# Editing a nanobody against a cyanobacterial ferritin-like protein

The target is a ferritin-like diiron domain-containing protein from Cyanobacteriota.

Target sequence: MTATGSERAMSNLEYDLLTALHHKAEAVKAYETYINDAQSMDSQPCVELFQKLREQDKQQAQEIRQHLQEVMQKGKM

Starting nanobody, numbered sequentially rather than by an antibody scheme: QVQLQESGGGLVQPGGSLRLSCAASGSLDSDSIMGWYRQAPGKQRELVAAINSGGSAAYADSVKGRFTISRDNAKNTVYLQMNSLKPEDTAVYYCTAIDLDTVDLYWGQGTQVTVSS

In silico complex, binder last:
């Protein structure tokens, strides 16, 4: 499959938003492991900390996604 | 659960070309971003290219004009055409997909690309 027409270069903003989204998604997945590790050590405070951090990153990922979608739909470079 | 299967890596001479393919199996949402990361020896992993379901594509500065990402939504497959390859493109290339409804990130196992005379 080959793209037809001109190849579009990534704007710095698109690159930054996409990179930030990947970082948040990666963190959300990592926190699942950290929660399991904290449970194995019977550390409820760490379980609660990682659960909180995971939820915050999920919410932030959704905000990034919304802005990325708008930038990619409106922007051509 | 989504699984990514990569193919197309290998050894190539400088100036050569390779085409990477990555097929997603399972239930990847049509509202997803697929892309390629690479990690060279001694370096951090970097985003190379990404494409959304509508076909809008983005590239790192280091590969602009040489690499082209494309996507076949019917097959849930992403491709990376790599032309004018340089020794500095040598890396393990990882396919990625983000399901935008769940914010689940999926990674392929990686395929080695080596550019050497």

Nothing here is measured: all structures and effects on binding are a model's predictions.

## Round 1: S32→T, M34→R, I98→L

Problem: What do S32→T and M34→R in the binder's CDR1, with I98→L in CDR3, achieve?

Solution: The variant ties with the start in silico, so the start remains the running best. Neither docks convincingly, leaving no contacts to interpret.

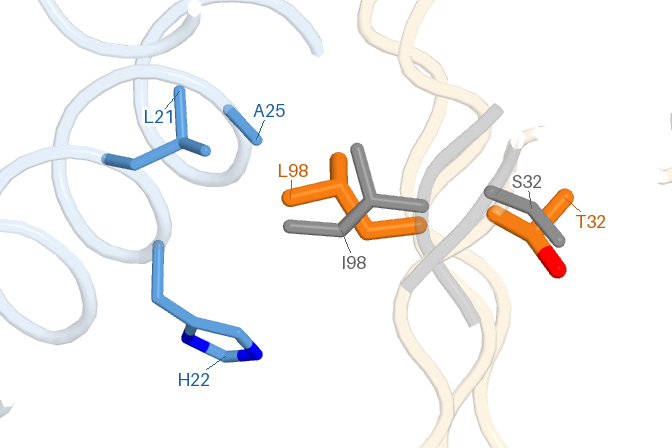
Binder edits I98→L and S32→T (old side chains gray, new orange) with target L21, H22 and A25 (blue). The close-ups each come from a single predicted structure, whose polar contacts are dashed; the text counts only contacts that most of the models share.

## Round 2: S56→Q

Problem: How does S56→Q, a longer polar side chain in CDR2, fare?

Solution: It matches the running best in silico and is dropped. The glutamine lies against target Q73, where the start has no reliable placement, but the contact brings no evident advantage.

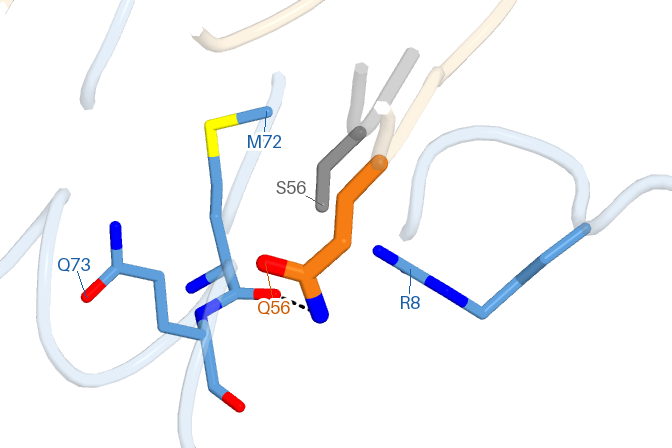
S56→Q with target R8, M72 and Q73.

## Round 3: S53→T, S56→R

Problem: What follows when CDR2 gains a methyl group through S53→T and a positive charge through S56→R?

Solution: Computed performance is about the same, and neither edit is kept. The binder's placement remains uncertain, so contacts offer no explanation.

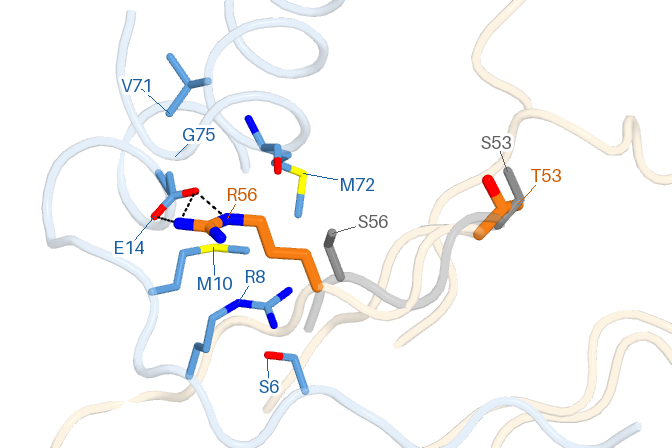
S56→R and S53→T with target residues including E14, M72 and G75.

## Round 4: N52→F

Problem: N52→F trades a CDR2 amide for an aromatic ring. What happens?

Solution: It outperforms the start in silico and becomes the running best. The binder now has a credible placement, with F52 against target L68 and M72. Covering these nonpolar helix residues plausibly anchors it.

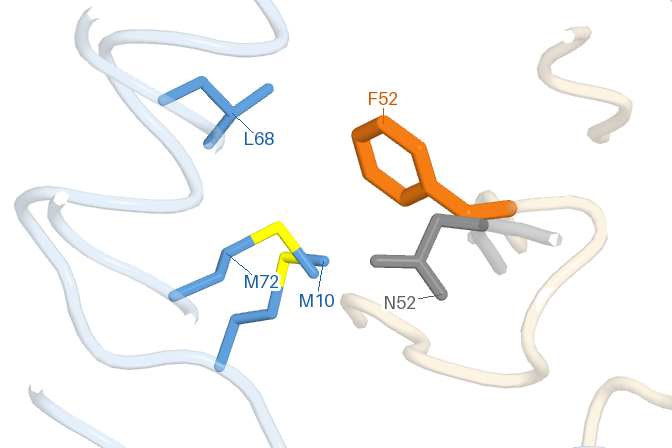
N52→F with target M10, L68 and M72.

## Round 5: A58→I, V103→I

Problem: What comes of enlarging two nonpolar side chains, with A58→I in CDR2 and V103→I in CDR3?

Solution: The pair outperforms the running best in silico, and both are kept. Binder position 58, previously against target M10, now also reaches L18 and M72. Position 103 adds target K58 to A25, A61 and Q62, while binder Y59 gains a backbone hydrogen bond with target M10. Fuller packing probably helps, though this round cannot divide the credit.

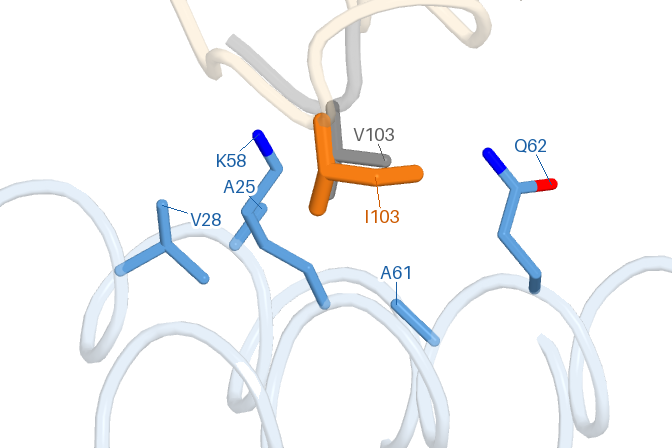
V103→I with target A25, K58, A61 and Q62.

## Round 6: I98→L

Problem: Does I98→L, which moves a side-chain branch in CDR3, matter on its own?

Solution: It outperforms the running best in silico and is carried forward. Leucine keeps target L21 but gives up H22. Binder T96 also leaves H22, while binder L47 gains target T19. A better fit is possible, but these contacts do not clearly explain the gain.

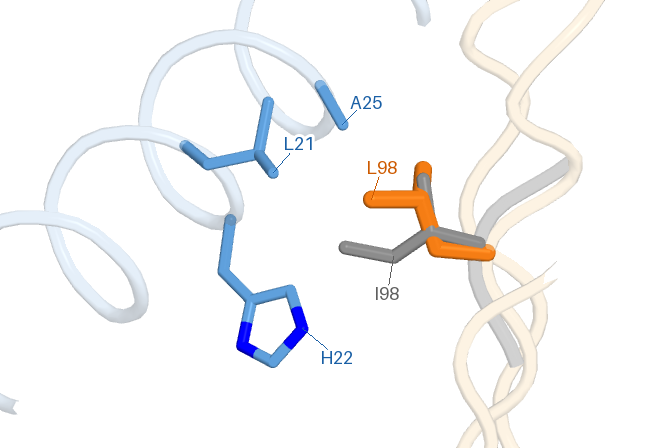
I98→L with target L21, H22 and A25.

## Round 7: D101→V

Problem: D101→V removes a negative charge from CDR3. What is the effect?

Solution: The designs are level in silico, so D101 stays. Either side chain only grazes target Q62, which may be why its chemistry matters little.

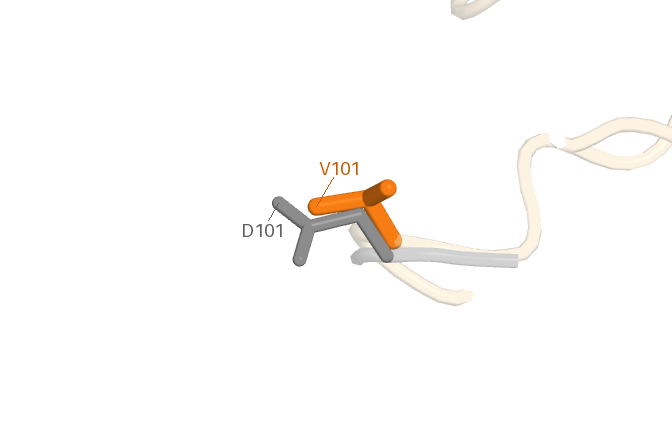
D101→V, with no target residue near enough to draw.

## Round 8: I33→Y

Problem: How does a bulky tyrosine in CDR1, I33→Y, compare?

Solution: It underperforms in silico and is discarded. Isoleucine only skims target L18 and L21, whereas tyrosine presses against L18 and H22 and hydrogen-bonds to H22. However, binder L47 loses target T19, and binder F52 loses target L68. The ring may win its contacts at the expense of packing elsewhere.

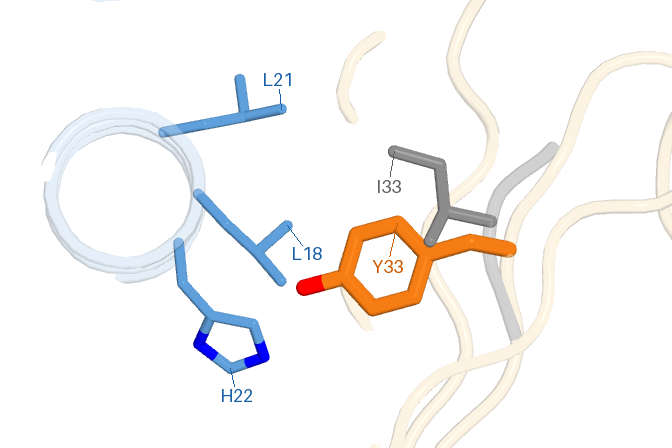
I33→Y with target L18, L21 and H22.

## Round 9: F52→N

Problem: What happens when F52→N restores the original CDR2 residue?

Solution: The reversal underperforms in silico, so F52 stays. Phenylalanine covers target L68, Q69 and M72, while asparagine hardly reaches M72. Binder I58 also loses target L18. Reduced nonpolar burial is the likely cost in this setting.

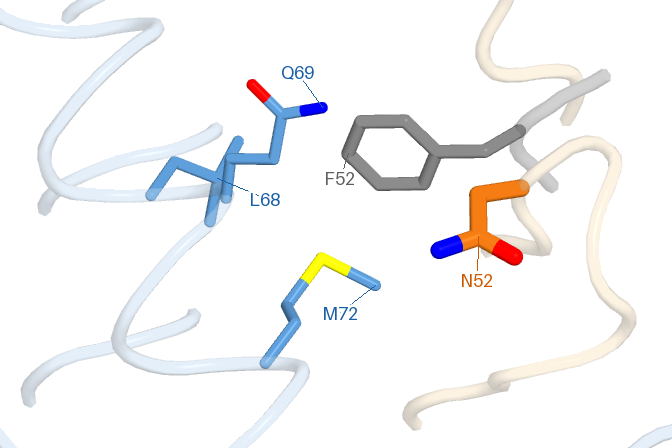
F52→N with target L68, Q69 and M72.

## Round 10: Y59→L

Problem: Y59→L replaces a CDR2 ring with a smaller, aliphatic side chain. How does it fare?

Solution: It ties in silico and is not adopted. Tyrosine brushes target G5 and M10; leucine rests on E7 and makes backbone hydrogen bonds with R8 and M10. Binder I58 loses target L18, perhaps offsetting those additions.

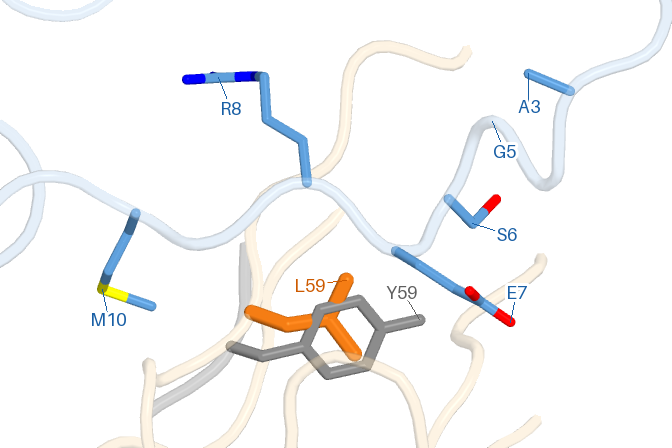
Y59→L with target G5, E7, R8 and M10.

## Round 11: G54→V, S56→F

Problem: What results from making CDR2 more hydrophobic with G54→V and S56→F?

Solution: Little changes in silico, and both edits are dropped. Binder position 54 has no lasting target contact either way. F56 settles on target M72, which serine only grazes, while binder I58 exchanges target M10 for Y15. Packing seems to be redistributed without improving.

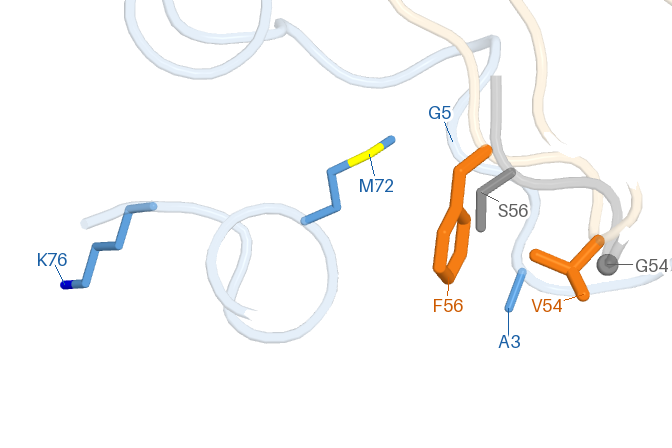
S56→F and G54→V with target A3, G5, M72 and K76.

## Round 12: I103→V

Problem: Does one carbon in CDR3 matter when I103→V removes it?

Solution: Valine underperforms in silico, so I103 stays. Both residues meet target A25, A61 and Q62, so their partners do not explain the difference, although binder L47 loses target T19. This reversal isolates a benefit of isoleucine, which may fill the site more snugly.

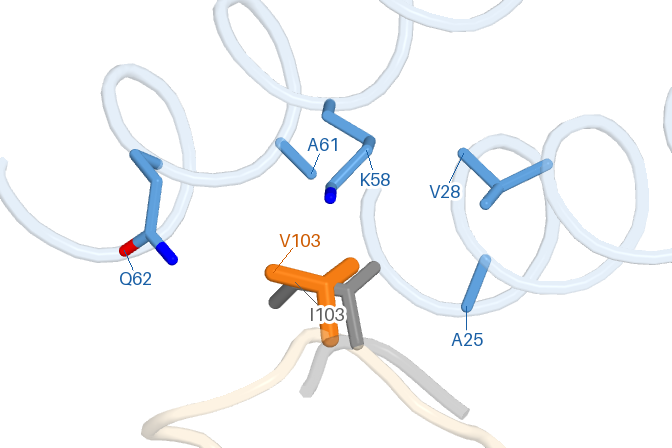
I103→V with target A25, A61 and Q62.

## Round 13: F52→Q

Problem: How does F52→Q, an amide with more reach than asparagine, perform in CDR2?

Solution: It underperforms the running best in silico and is set aside. Glutamine retains target M72 but loses L68 and Q69, and binder I58 again loses target L18. New CDR3 contacts with target L21, H22 and R65 apparently do not make up for the missing ring.

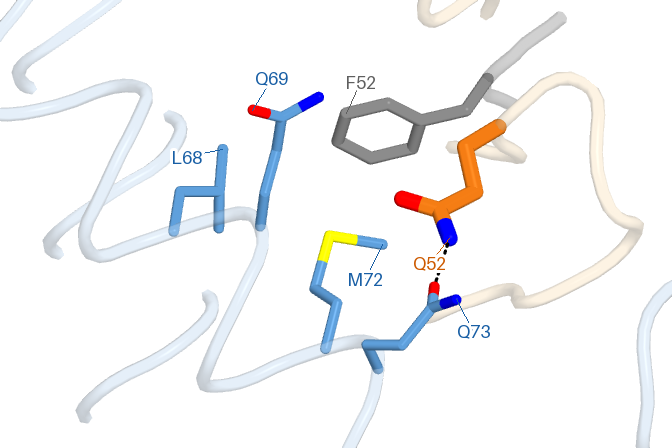
F52→Q with target L68, Q69, M72 and Q73.

## Round 14: S56→R

Problem: What does S56→R do alone in the current CDR2?

Solution: Arginine outperforms serine in silico and joins the running best. Serine scarcely reaches target M72 and K76. Arginine lies along both, hydrogen-bonds to the M72 backbone and forms a salt bridge with target E14, probably outweighing repulsion from K76. The binder shifts, and its L47, I58 and A60 gain contacts with target Y15.

The same edit gives no gain in round 3, beside S53→T, so it may need an established interface.

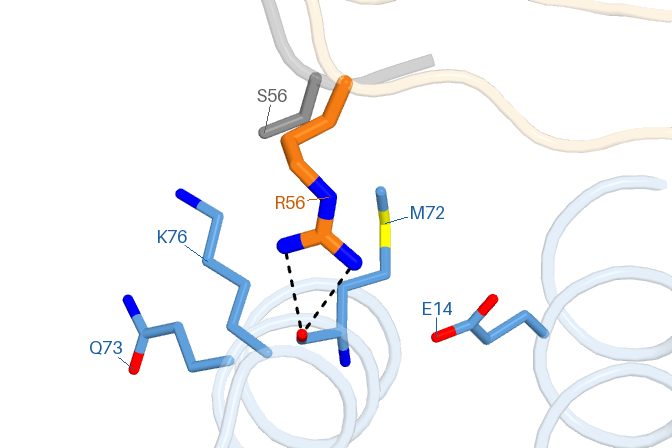
S56→R with target E14, M72, Q73 and K76.

## Round 15: A57→T

Problem: What is the effect of A57→T at the next CDR2 position?

Solution: It comes out even in silico, and A57 remains. Alanine makes no consistent contact and threonine only skims target M72, suggesting that this side chain contributes little.

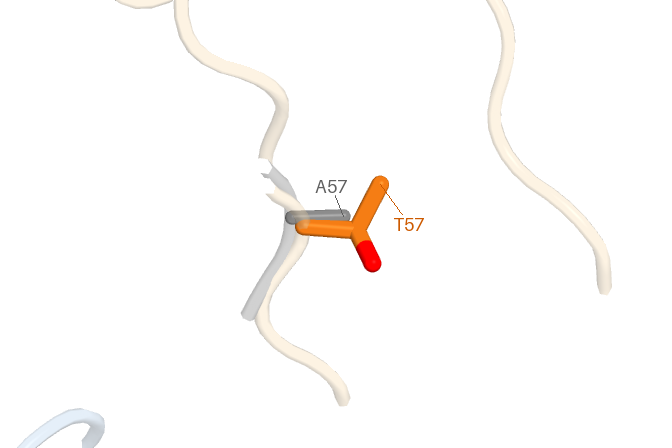
A57→T, with no target residue within drawing distance.

## Round 16: I58→W

Problem: How does the design respond to a much larger CDR2 side chain, I58→W?

Solution: It underperforms by a wide margin in silico, so I58 stays. Isoleucine nestles among target E14, Y15, L18 and M72, whereas tryptophan meets M10 and Y15. The binder moves, losing hydrogen bonds from its L47 backbone to target Y15 and from its K64 to target S11. The ring system is probably too large for the site.

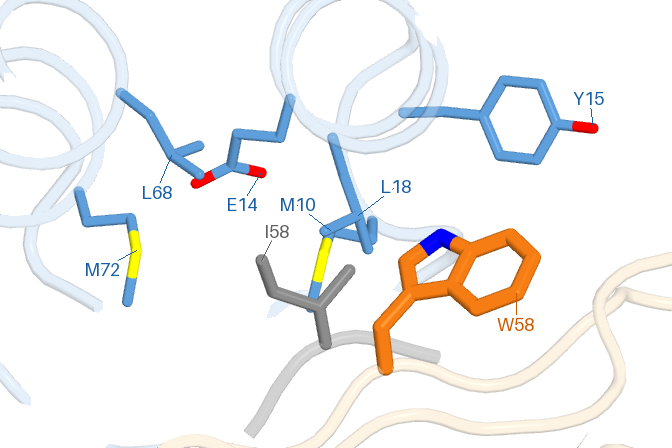
I58→W with target M10, E14, Y15, L18 and M72.

## Round 17: D29→S, D31→N, F52→N

Problem: D29→S and D31→N remove negative charges from CDR1, alongside F52→N in CDR2. What is the combined result?

Solution: Together they outperform the running best in silico, and all are kept. Binder position 29 has no stable contact before or after. Position 31 trades a salt bridge with target R65 for a glancing touch on Q69, and position 52 keeps target M72 but loses L68.

Those local changes do not explain the gain. Elsewhere, binder R56 gains a hydrogen bond to the backbone of target G75, and binder D104 is no longer close to the like-charged target E32. Either may help, but no single edit can be credited, and F52→N alone underperforms in round 9.

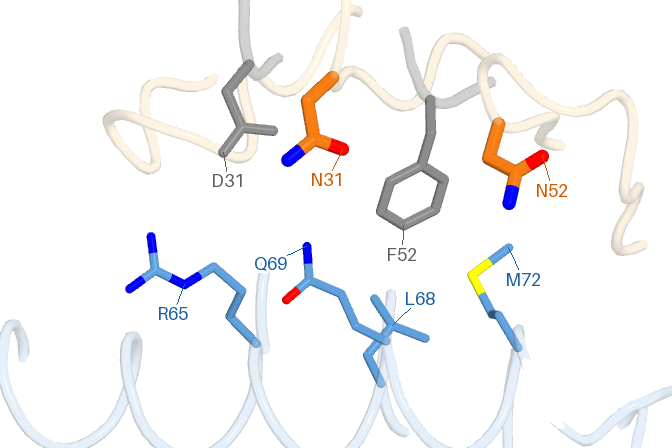
F52→N and D31→N with target R65, L68, Q69 and M72.

## Round 18: L98→G, L100→I

Problem: In CDR3, L98→G removes a side chain and L100→I reshapes another. What follows?

Solution: The variant underperforms heavily in silico and is rejected. Beforehand, binder L98 rests on target L21 and H22, while binder L100 lies against target R65 and hydrogen-bonds to it through the backbone. Afterward, the binder has no reliable placement. Glycine plausibly removes packing and loosens the loop, but the two edits' effects cannot be separated.

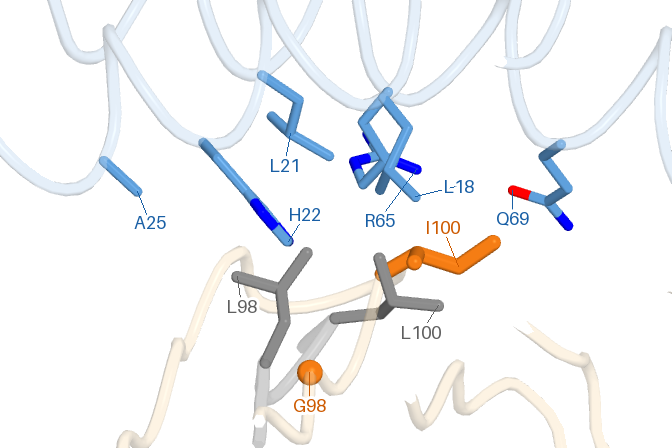
L100→I and L98→G with target residues including L21, H22 and R65.

## The resulting design

The overall best comes from round 17 and far outperforms the start in silico, with a confidently predicted interface. It carries D29→S, D31→N, S56→R, A58→I, I98→L and V103→I, with position 52 back to asparagine.

Final sequence: QVQLQESGGGLVQPGGSLRLSCAASGSLSSNSIMGWYRQAPGKQRELVAAINSGGRAIYADSVKGRFTISRDNAKNTVYLQMNSLKPEDTAVYYCTALDLDTIDLYWGQGTQVTVSS

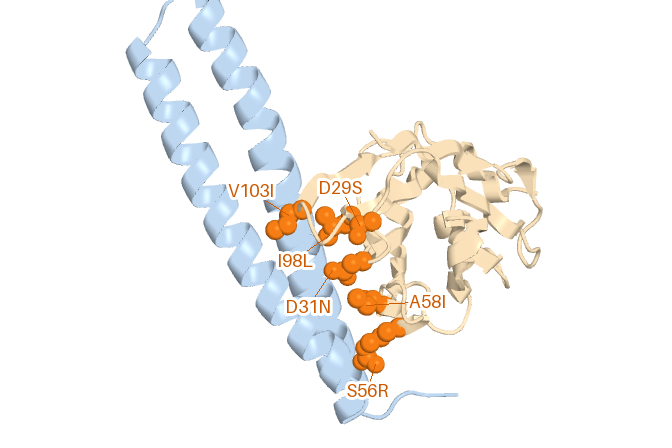
The final complex, with the target pale blue, the binder pale orange and side chains that differ from the start as orange spheres.

## What this target wants from a binder

The predictions favor medium-sized aliphatic side chains against the target's helices: binder I58 on target E14, Y15 and M72; L98 on target L21 and H22; and I103 on target A61, Q62 and R65. With that packing present, they favor arginine at 56, pairing with target E14. At 52, phenylalanine is preferred to either amide when changed alone, though asparagine serves in the design carrying S29, N31 and R56.

Unedited framework residues also carry the modelled interface. Binder L47 covers target Y15, L18 and T19, and Y37 hydrogen-bonds to target H22. Binder R45 and W107 engage target E26, while D61 pairs with target R8.

The predictions argue against tyrosine at 33, valine at 103 and especially tryptophan at 58 or L98→G combined with L100→I. The edits tried at 54, 57, 59 and 101 make little difference. Added bulk seems to pay only where it leaves the surrounding interface well packed.